A lysine projected from a loop between two short helices of the target, an anti-sigma factor antagonist from Candidatus Cloacimonadota, offering a positive charge amid largely nonpolar neighbors. The binder was an antibody Fv, whose heavy and light chains are each numbered sequentially here. All structures and effects on binding were computed, and none was measured.

Target sequence: MDLDFKKDNDIGIIKISGRLVVSNAREFKENINKYIEQSRFLVLDLTDMDYIDSLGLGSLINCYKSITENDGDLYIAGLQSKPKTLFQITKAYLIFSIFDNVEEAIASLKQKIFSAVSQS

Starting antibody: VH: QVQLQESGPGLVKPSETLSLTCTVSGGSISGSLWSWIRQPPGKGLEWIGYILVNGIPAYNPSLKSRVTISVDTAKNQFSLNLNSVTAADTAVYYCARGPAVTKTSTGENEVEAVWGQGTPVTVSS VL: DIVMTQSPLSLPVTPGEPASMSCRSSQSVVNRFGFDLLDWYLQKPGQSPQLLIYLASKRASGVSDRFSGSGSGTNFTLKISRVEAEDVGVYYCMQDGTEPYTFGPGTKVDIK

In the starting model, that lysine, target Lys91, formed a salt bridge with light Asp96 and lay against heavy Leu33. The heavy CDR-H3 loop reached target Tyr51, Ser54, Leu86 and Ile89, while the light CDR-L1 loop gathered around target Gln88. Each mutant was built on the running best, initially this antibody.

## Mutant 1: heavy Asn109Asp

The modeled complex suggested that heavy Asn109Asp tightened binding. Both amide and carboxylate hydrogen-bonded to target Tyr51 from CDR-H3, and heavy Leu52 lost its contact with target Ile95. A charged acceptor may make the stronger hydrogen bond, but the contacts alone did not explain the gain. This mutant became the running best.

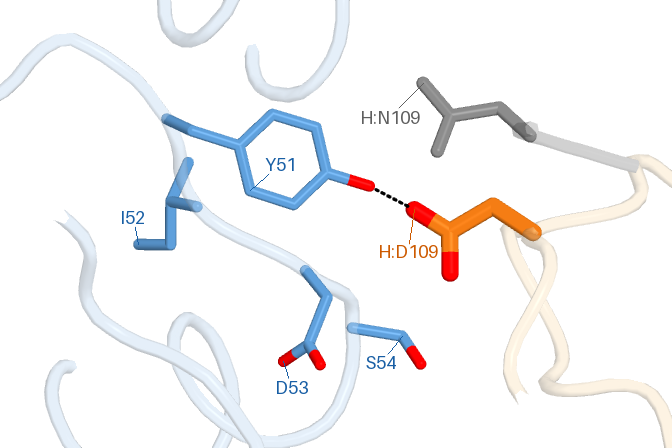
Heavy Asn109Asp near target Tyr51, Asp53 and Ser54, with the old side chain in gray, the new in orange and target residues in blue. In every panel, a dashed line is a polar contact in that particular model; some don't hold up in repeat predictions, and the text doesn't count them.

## Mutant 2: light Arg32Met, Phe35Ser and Leu37Asp

With light Arg32Met, Phe35Ser and Leu37Asp in CDR-L1, predicted binding was far poorer. Light Phe35 had covered target Lys84, Thr85 and Gln88, whereas serine only hydrogen-bonded to Gln88. Light Met32 met target Tyr93, and light Asp37 gained a salt bridge to target Lys91 and a hydrogen bond to Tyr93. However, the antibody shifted, and light Asn31 lost its hydrogen bond to target Gln88. New polar bonds apparently could not offset the disruption, and the mutant was discarded.

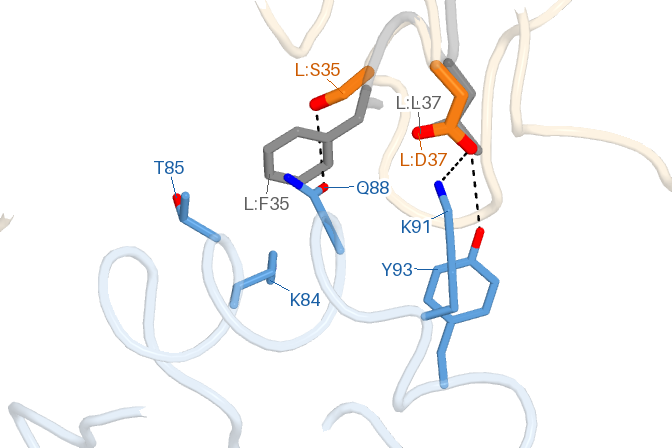
Light Phe35Ser and Leu37Asp with target Lys84, Thr85, Gln88, Lys91 and Tyr93.

## Mutant 3: heavy Ala100Thr

Next to the running best, the heavy Ala100Thr mutant was predicted to bind better. Alanine had grazed target Ile89, and threonine brushed Thr90 as well, while a backbone hydrogen bond between heavy Ser32 and target Thr90 disappeared. Such faint contacts gave no clear explanation, although a β-branched residue might steady CDR-H3. The substitution was retained.

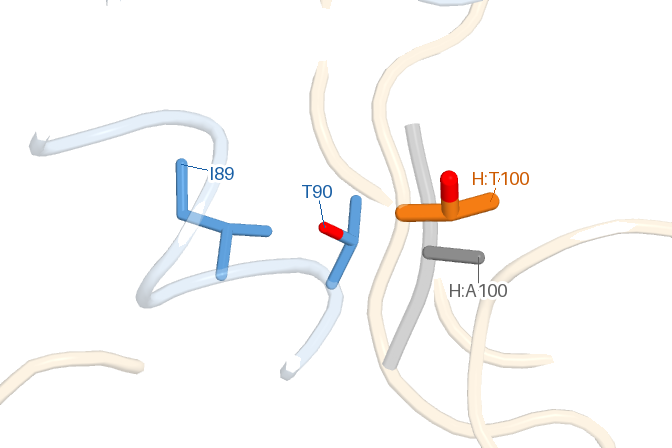
Heavy Ala100Thr beside target Ile89 and Thr90.

## Mutant 4: light Asp96Gln

Light Asp96Gln gave an antibody expected to associate less readily than the running best. The CDR-L3 glutamine still lay against target Lys91, but a hydrogen bond involving backbone replaced the salt bridge. Since this was the only substitution, the lost charge pairing was the likely cause. Aspartate was kept.

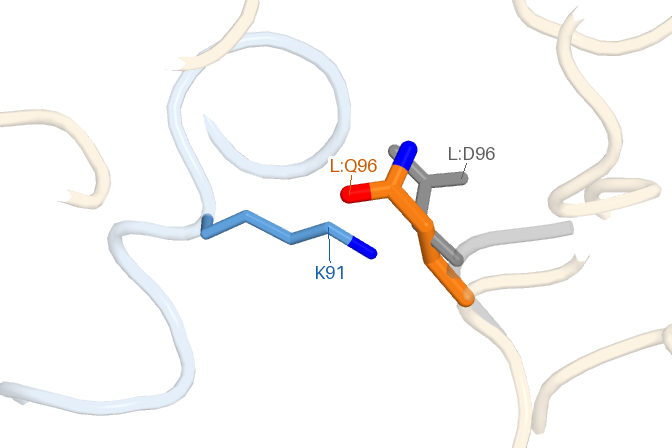
Light Asp96Gln beside target Lys91.

## Mutant 5: light Phe33Pro and Tyr101Ile

The binder was changed by light Phe33Pro and Tyr101Ile, with essentially no net effect on predicted binding. The phenylalanine had rested on target Gln88, Tyr93 and Ile98, and the tyrosine had grazed target Lys91 and Leu94. Neither replacement held a lasting contact. The antibody repositioned, losing the hydrogen bond from heavy Asp109 to target Tyr51 but bringing heavy Tyr50 onto target Lys91 and heavy Asn54 onto target Ile95, perhaps in compensation. The running best stood.

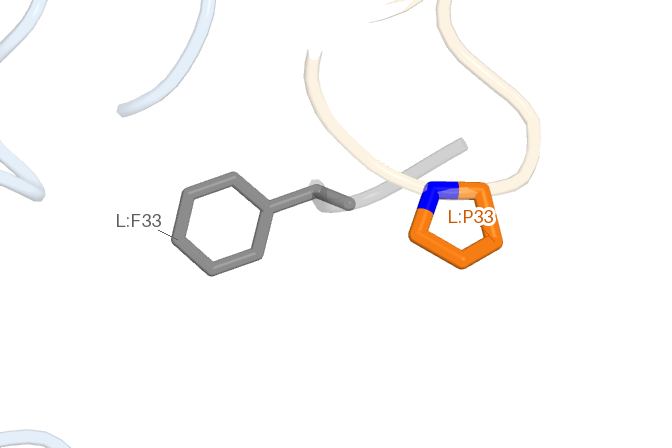
Light Phe33Pro, with the old binder laid onto the new pose and no target residue close enough to draw.

## Mutant 6: heavy Pro99Ile and Lys103Leu

Heavy Pro99Ile and Lys103Leu together stabilized the modeled complex. In CDR-H3, isoleucine settled against target Ile89, which proline had only skimmed. Leucine kept the lysine's contact with target Asp53 and added both a backbone hydrogen bond to it and packing against target Tyr51. Heavy Val101 also paired backbone to backbone with target Ser54, and light Leu55 met target Ile89 as heavy Val111 left it. Closer nonpolar packing plausibly helped, though neither substitution could be credited alone. Both were carried forward.

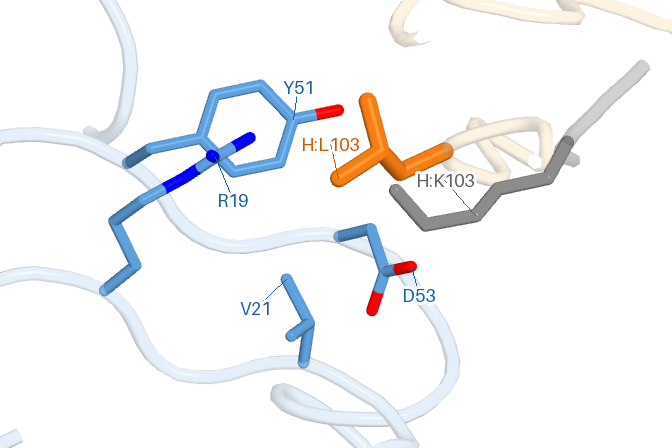
Heavy Lys103Leu near target Arg19, Val21, Tyr51 and Asp53, with the old binder laid onto the new pose.

## Mutant 7: heavy Val53Tyr

The model suggested that heavy Val53Tyr left binding about the same. Valine in CDR-H2 already touched target Ile61, and tyrosine extended to Ile95 as well. The position evidently had room for a ring, but the added contact brought no clear benefit, so valine stayed.

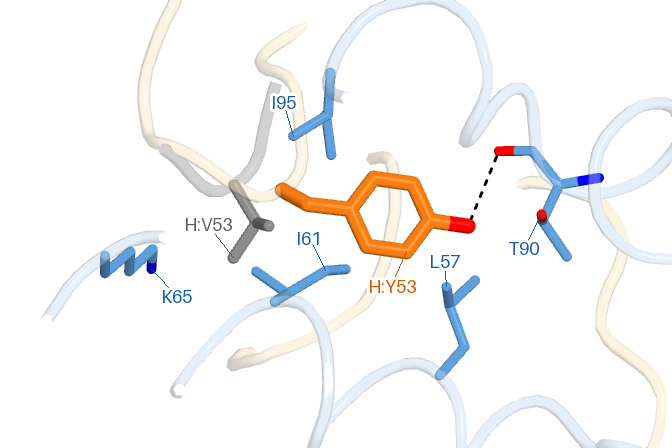
Heavy Val53Tyr near target Leu57, Ile61 and Ile95.

## Mutant 8: heavy Leu103Phe, light Phe33Leu and Tyr54Met

When heavy Leu103Phe was combined with light Phe33Leu and Tyr54Met, binding was expected to be much poorer. Heavy Phe103 held onto target Asp53 but lost the leucine's contact with Tyr51. Light Leu33 exchanged target Ile98 for Lys84, and light Met54, in the framework, still touched target Ile89. These modest differences did not readily explain so large a decline, nor assign it to one substitution. None was retained.

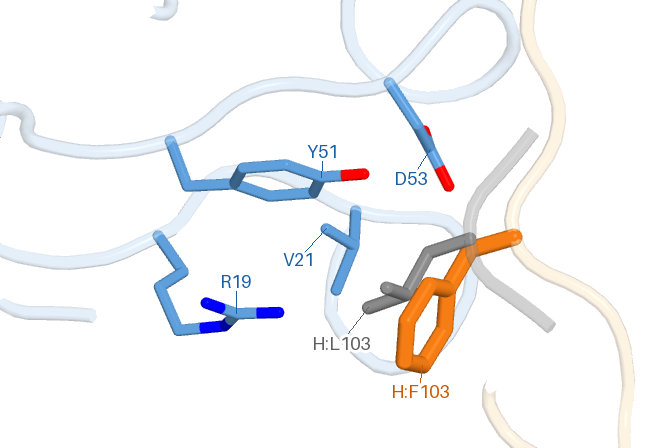
Heavy Leu103Phe near target Arg19, Val21, Tyr51 and Asp53.

## Mutant 9: heavy Gly31Ala, Val101Gln and light Phe33Val

Compared with the running best, the mutant bearing heavy Gly31Ala, heavy Val101Gln and light Phe33Val bound better in the prediction. Alanine gave CDR-H1 a methyl group against target Leu57, where glycine had no steady contact. Glutamine gave up target Ile89 but preserved the backbone bonds to Ser54 and the packing on Leu86, and added a hydrogen bond to Tyr51. Nearby, heavy Thr102 reached target Leu55 and heavy Leu103 reached target Val21. Light Val33 kept only target Gln88, suggesting, as in mutant 5, that the ring was dispensable. The three substitutions, their contributions unresolved, entered the running best.

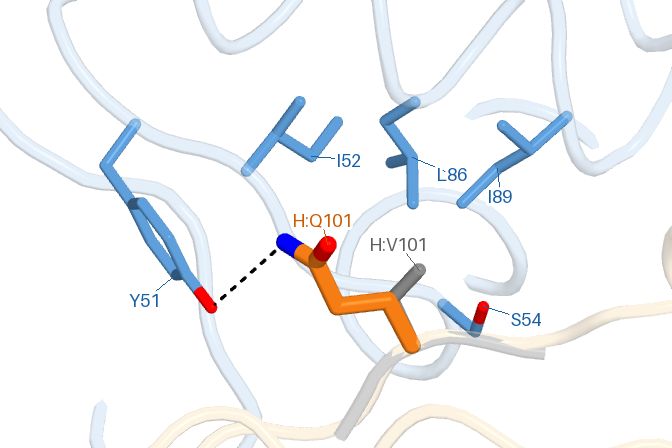
Heavy Val101Gln with target Tyr51, Ser54, Leu86 and Ile89.

## Mutant 10: heavy Tyr50Trp, Gln101Lys and light Tyr54Trp

Heavy Tyr50Trp, heavy Gln101Lys and light Tyr54Trp yielded an antibody predicted to associate far less readily. The binding orientation changed. Heavy Lys101 abandoned target Tyr51, Ser54 and Leu86 for the backbone of Leu94, Ile95 and Phe96. Heavy Trp50 lost target Leu94, while light Trp54 moved there from target Ile89. Heavy Thr102 and Leu103 also let go of target Leu55 and Asp53. The bulkier rings or the new charge may have displaced CDR-H3, and the mutant was set aside.

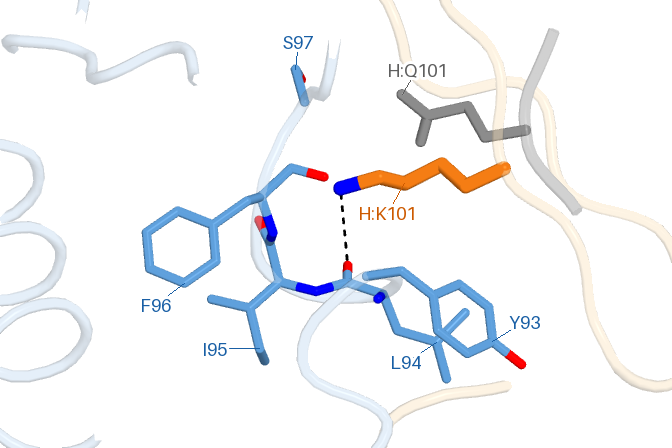
Heavy Gln101Lys near target Leu94, Ile95 and Phe96, with the old binder laid onto the new pose.

## Mutant 11: heavy Leu33Gln, Thr102Val and light Asp96Glu

The binder received heavy Leu33Gln, heavy Thr102Val and light Asp96Glu, and a large impairment of predicted binding followed. Heavy Gln33 still touched target Lys91, but light Glu96, despite its charge, made a backbone hydrogen bond in place of the salt bridge. Heavy Val102 lost target Leu55, and heavy Leu103 lost its backbone bond to target Asp53. A new salt bridge from heavy Asp109 to target Lys82 did not compensate. Together with mutant 4, this hinted that side-chain length mattered opposite Lys91, although the glutamate was not tested alone. The running best was unchanged.

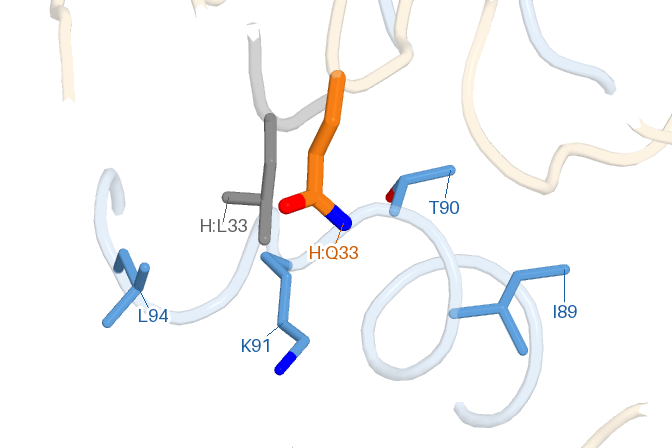
Heavy Leu33Gln near target Ile89, Thr90, Lys91 and Leu94.

## Mutant 12: heavy Ala31Asp

Heavy Ala31Asp destabilized the modeled complex. Aspartate lost the alanine's packing against target Leu57 and only skirted Leu55 and Gly58. Although heavy Val53 gained a backbone hydrogen bond to target Lys65, a carboxylate probably suited this nonpolar patch poorly, since it would shed water without finding a partner. Alanine remained.

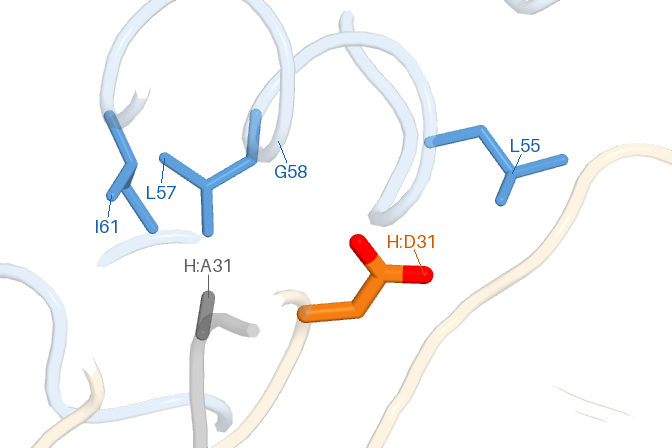
Heavy Ala31Asp near target Leu55, Leu57, Gly58 and Ile61.

## Mutant 13: light Tyr54Phe and Leu55Asn

The model indicated that light Tyr54Phe with Leu55Asn greatly loosened binding. Both original residues had pressed against target Ile89, and neither replacement stayed in contact with the target. Heavy Gln101 and Leu103 also lost their packing on target Leu86 and Asp53. Uncovering the isoleucine may have unsettled the wider interface, though the blame could not be divided. The pair was dropped.

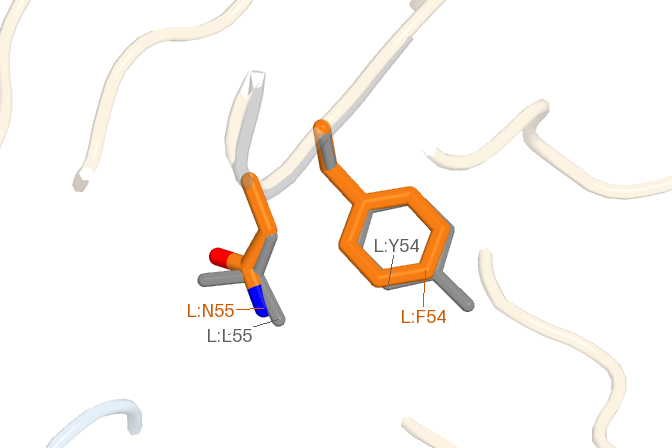
Light Leu55Asn and Tyr54Phe, with the old binder laid onto the new pose and no target residue close enough to draw.

## Mutant 14: heavy Ala31Tyr and light Phe35Asn

With heavy Ala31Tyr and light Phe35Asn, binding was likely to be poorer. Tyrosine spread from target Leu57 to Ile61, Thr90, Ala92 and Ile95, and hydrogen-bonded to the backbone from Thr90 to Ala92, while heavy Leu52 and Val53 lost target Leu94 and Ile61. Light Asn35 hydrogen-bonded to target Gln88 but left Lys84 and Thr85 uncovered. Crowding by the tyrosine or, as in mutant 2, removal of the light Phe35 ring could have been responsible. Neither substitution was kept.

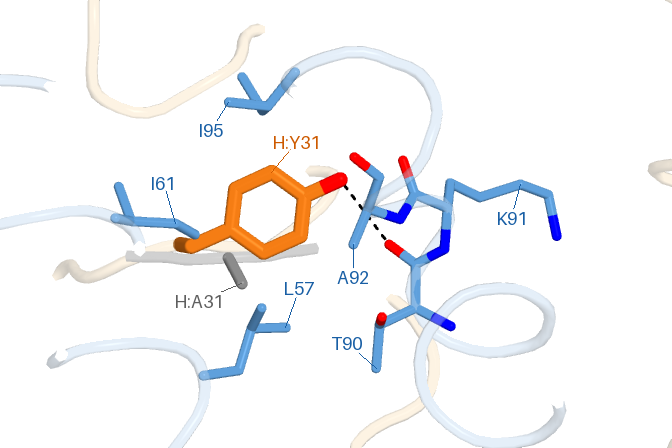
Heavy Ala31Tyr with target Leu57, Ile61, Thr90, Lys91, Ala92 and Ile95.

## The resulting antibody

Mutant 9 was the best overall, with a confidently modeled interface and predicted binding far better than at the start. It carried heavy Gly31Ala, Pro99Ile, Ala100Thr, Val101Gln, Lys103Leu and Asn109Asp, together with light Phe33Val.

Final antibody: VH: QVQLQESGPGLVKPSETLSLTCTVSGGSISASLWSWIRQPPGKGLEWIGYILVNGIPAYNPSLKSRVTISVDTAKNQFSLNLNSVTAADTAVYYCARGITQTLTSTGEDEVEAVWGQGTPVTVSS VL: DIVMTQSPLSLPVTPGEPASMSCRSSQSVVNRVGFDLLDWYLQKPGQSPQLLIYLASKRASGVSDRFSGSGSGTNFTLKISRVEAEDVGVYYCMQDGTEPYTFGPGTKVDIK

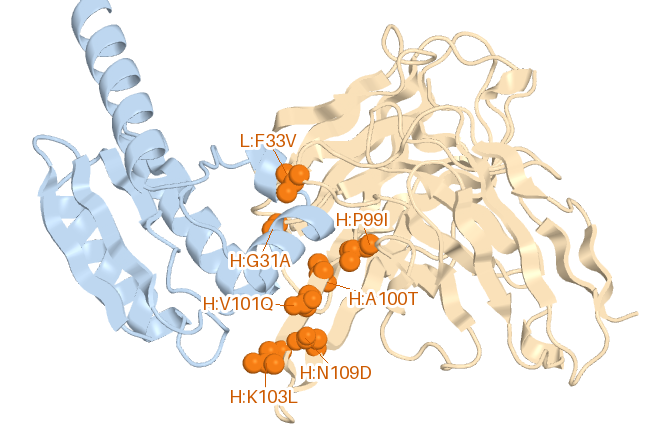
The whole final complex, with the target in pale blue, the binder in pale orange and side chains that differ from the start as orange spheres.

The predictions favored a short carboxylate at light 96 opposite target Lys91, and a CDR-H3 bonded through backbone to target Asp53 and Ser54. Around target Tyr51, they favored aspartate at heavy 109 and, as parts of combined changes, glutamine at heavy 101 and leucine at heavy 103. The best models covered target Ile89 with heavy Ile99, light Tyr54 and light Leu55, and target Leu94 with heavy Tyr50 and Leu52. They also placed a small nonpolar residue at heavy 31 against target Leu57, and an aromatic ring at light 35 over target Lys84, Thr85 and Gln88.

The clearest changes to avoid were removing the charge at light 96 and introducing an acid at heavy 31. Less certainly, the predictions disfavored polar replacements at light 35 and 55, and combinations that pulled CDR-H3 away from target Tyr51 and Ser54. Extra bulk at heavy 53 offered no predicted advantage.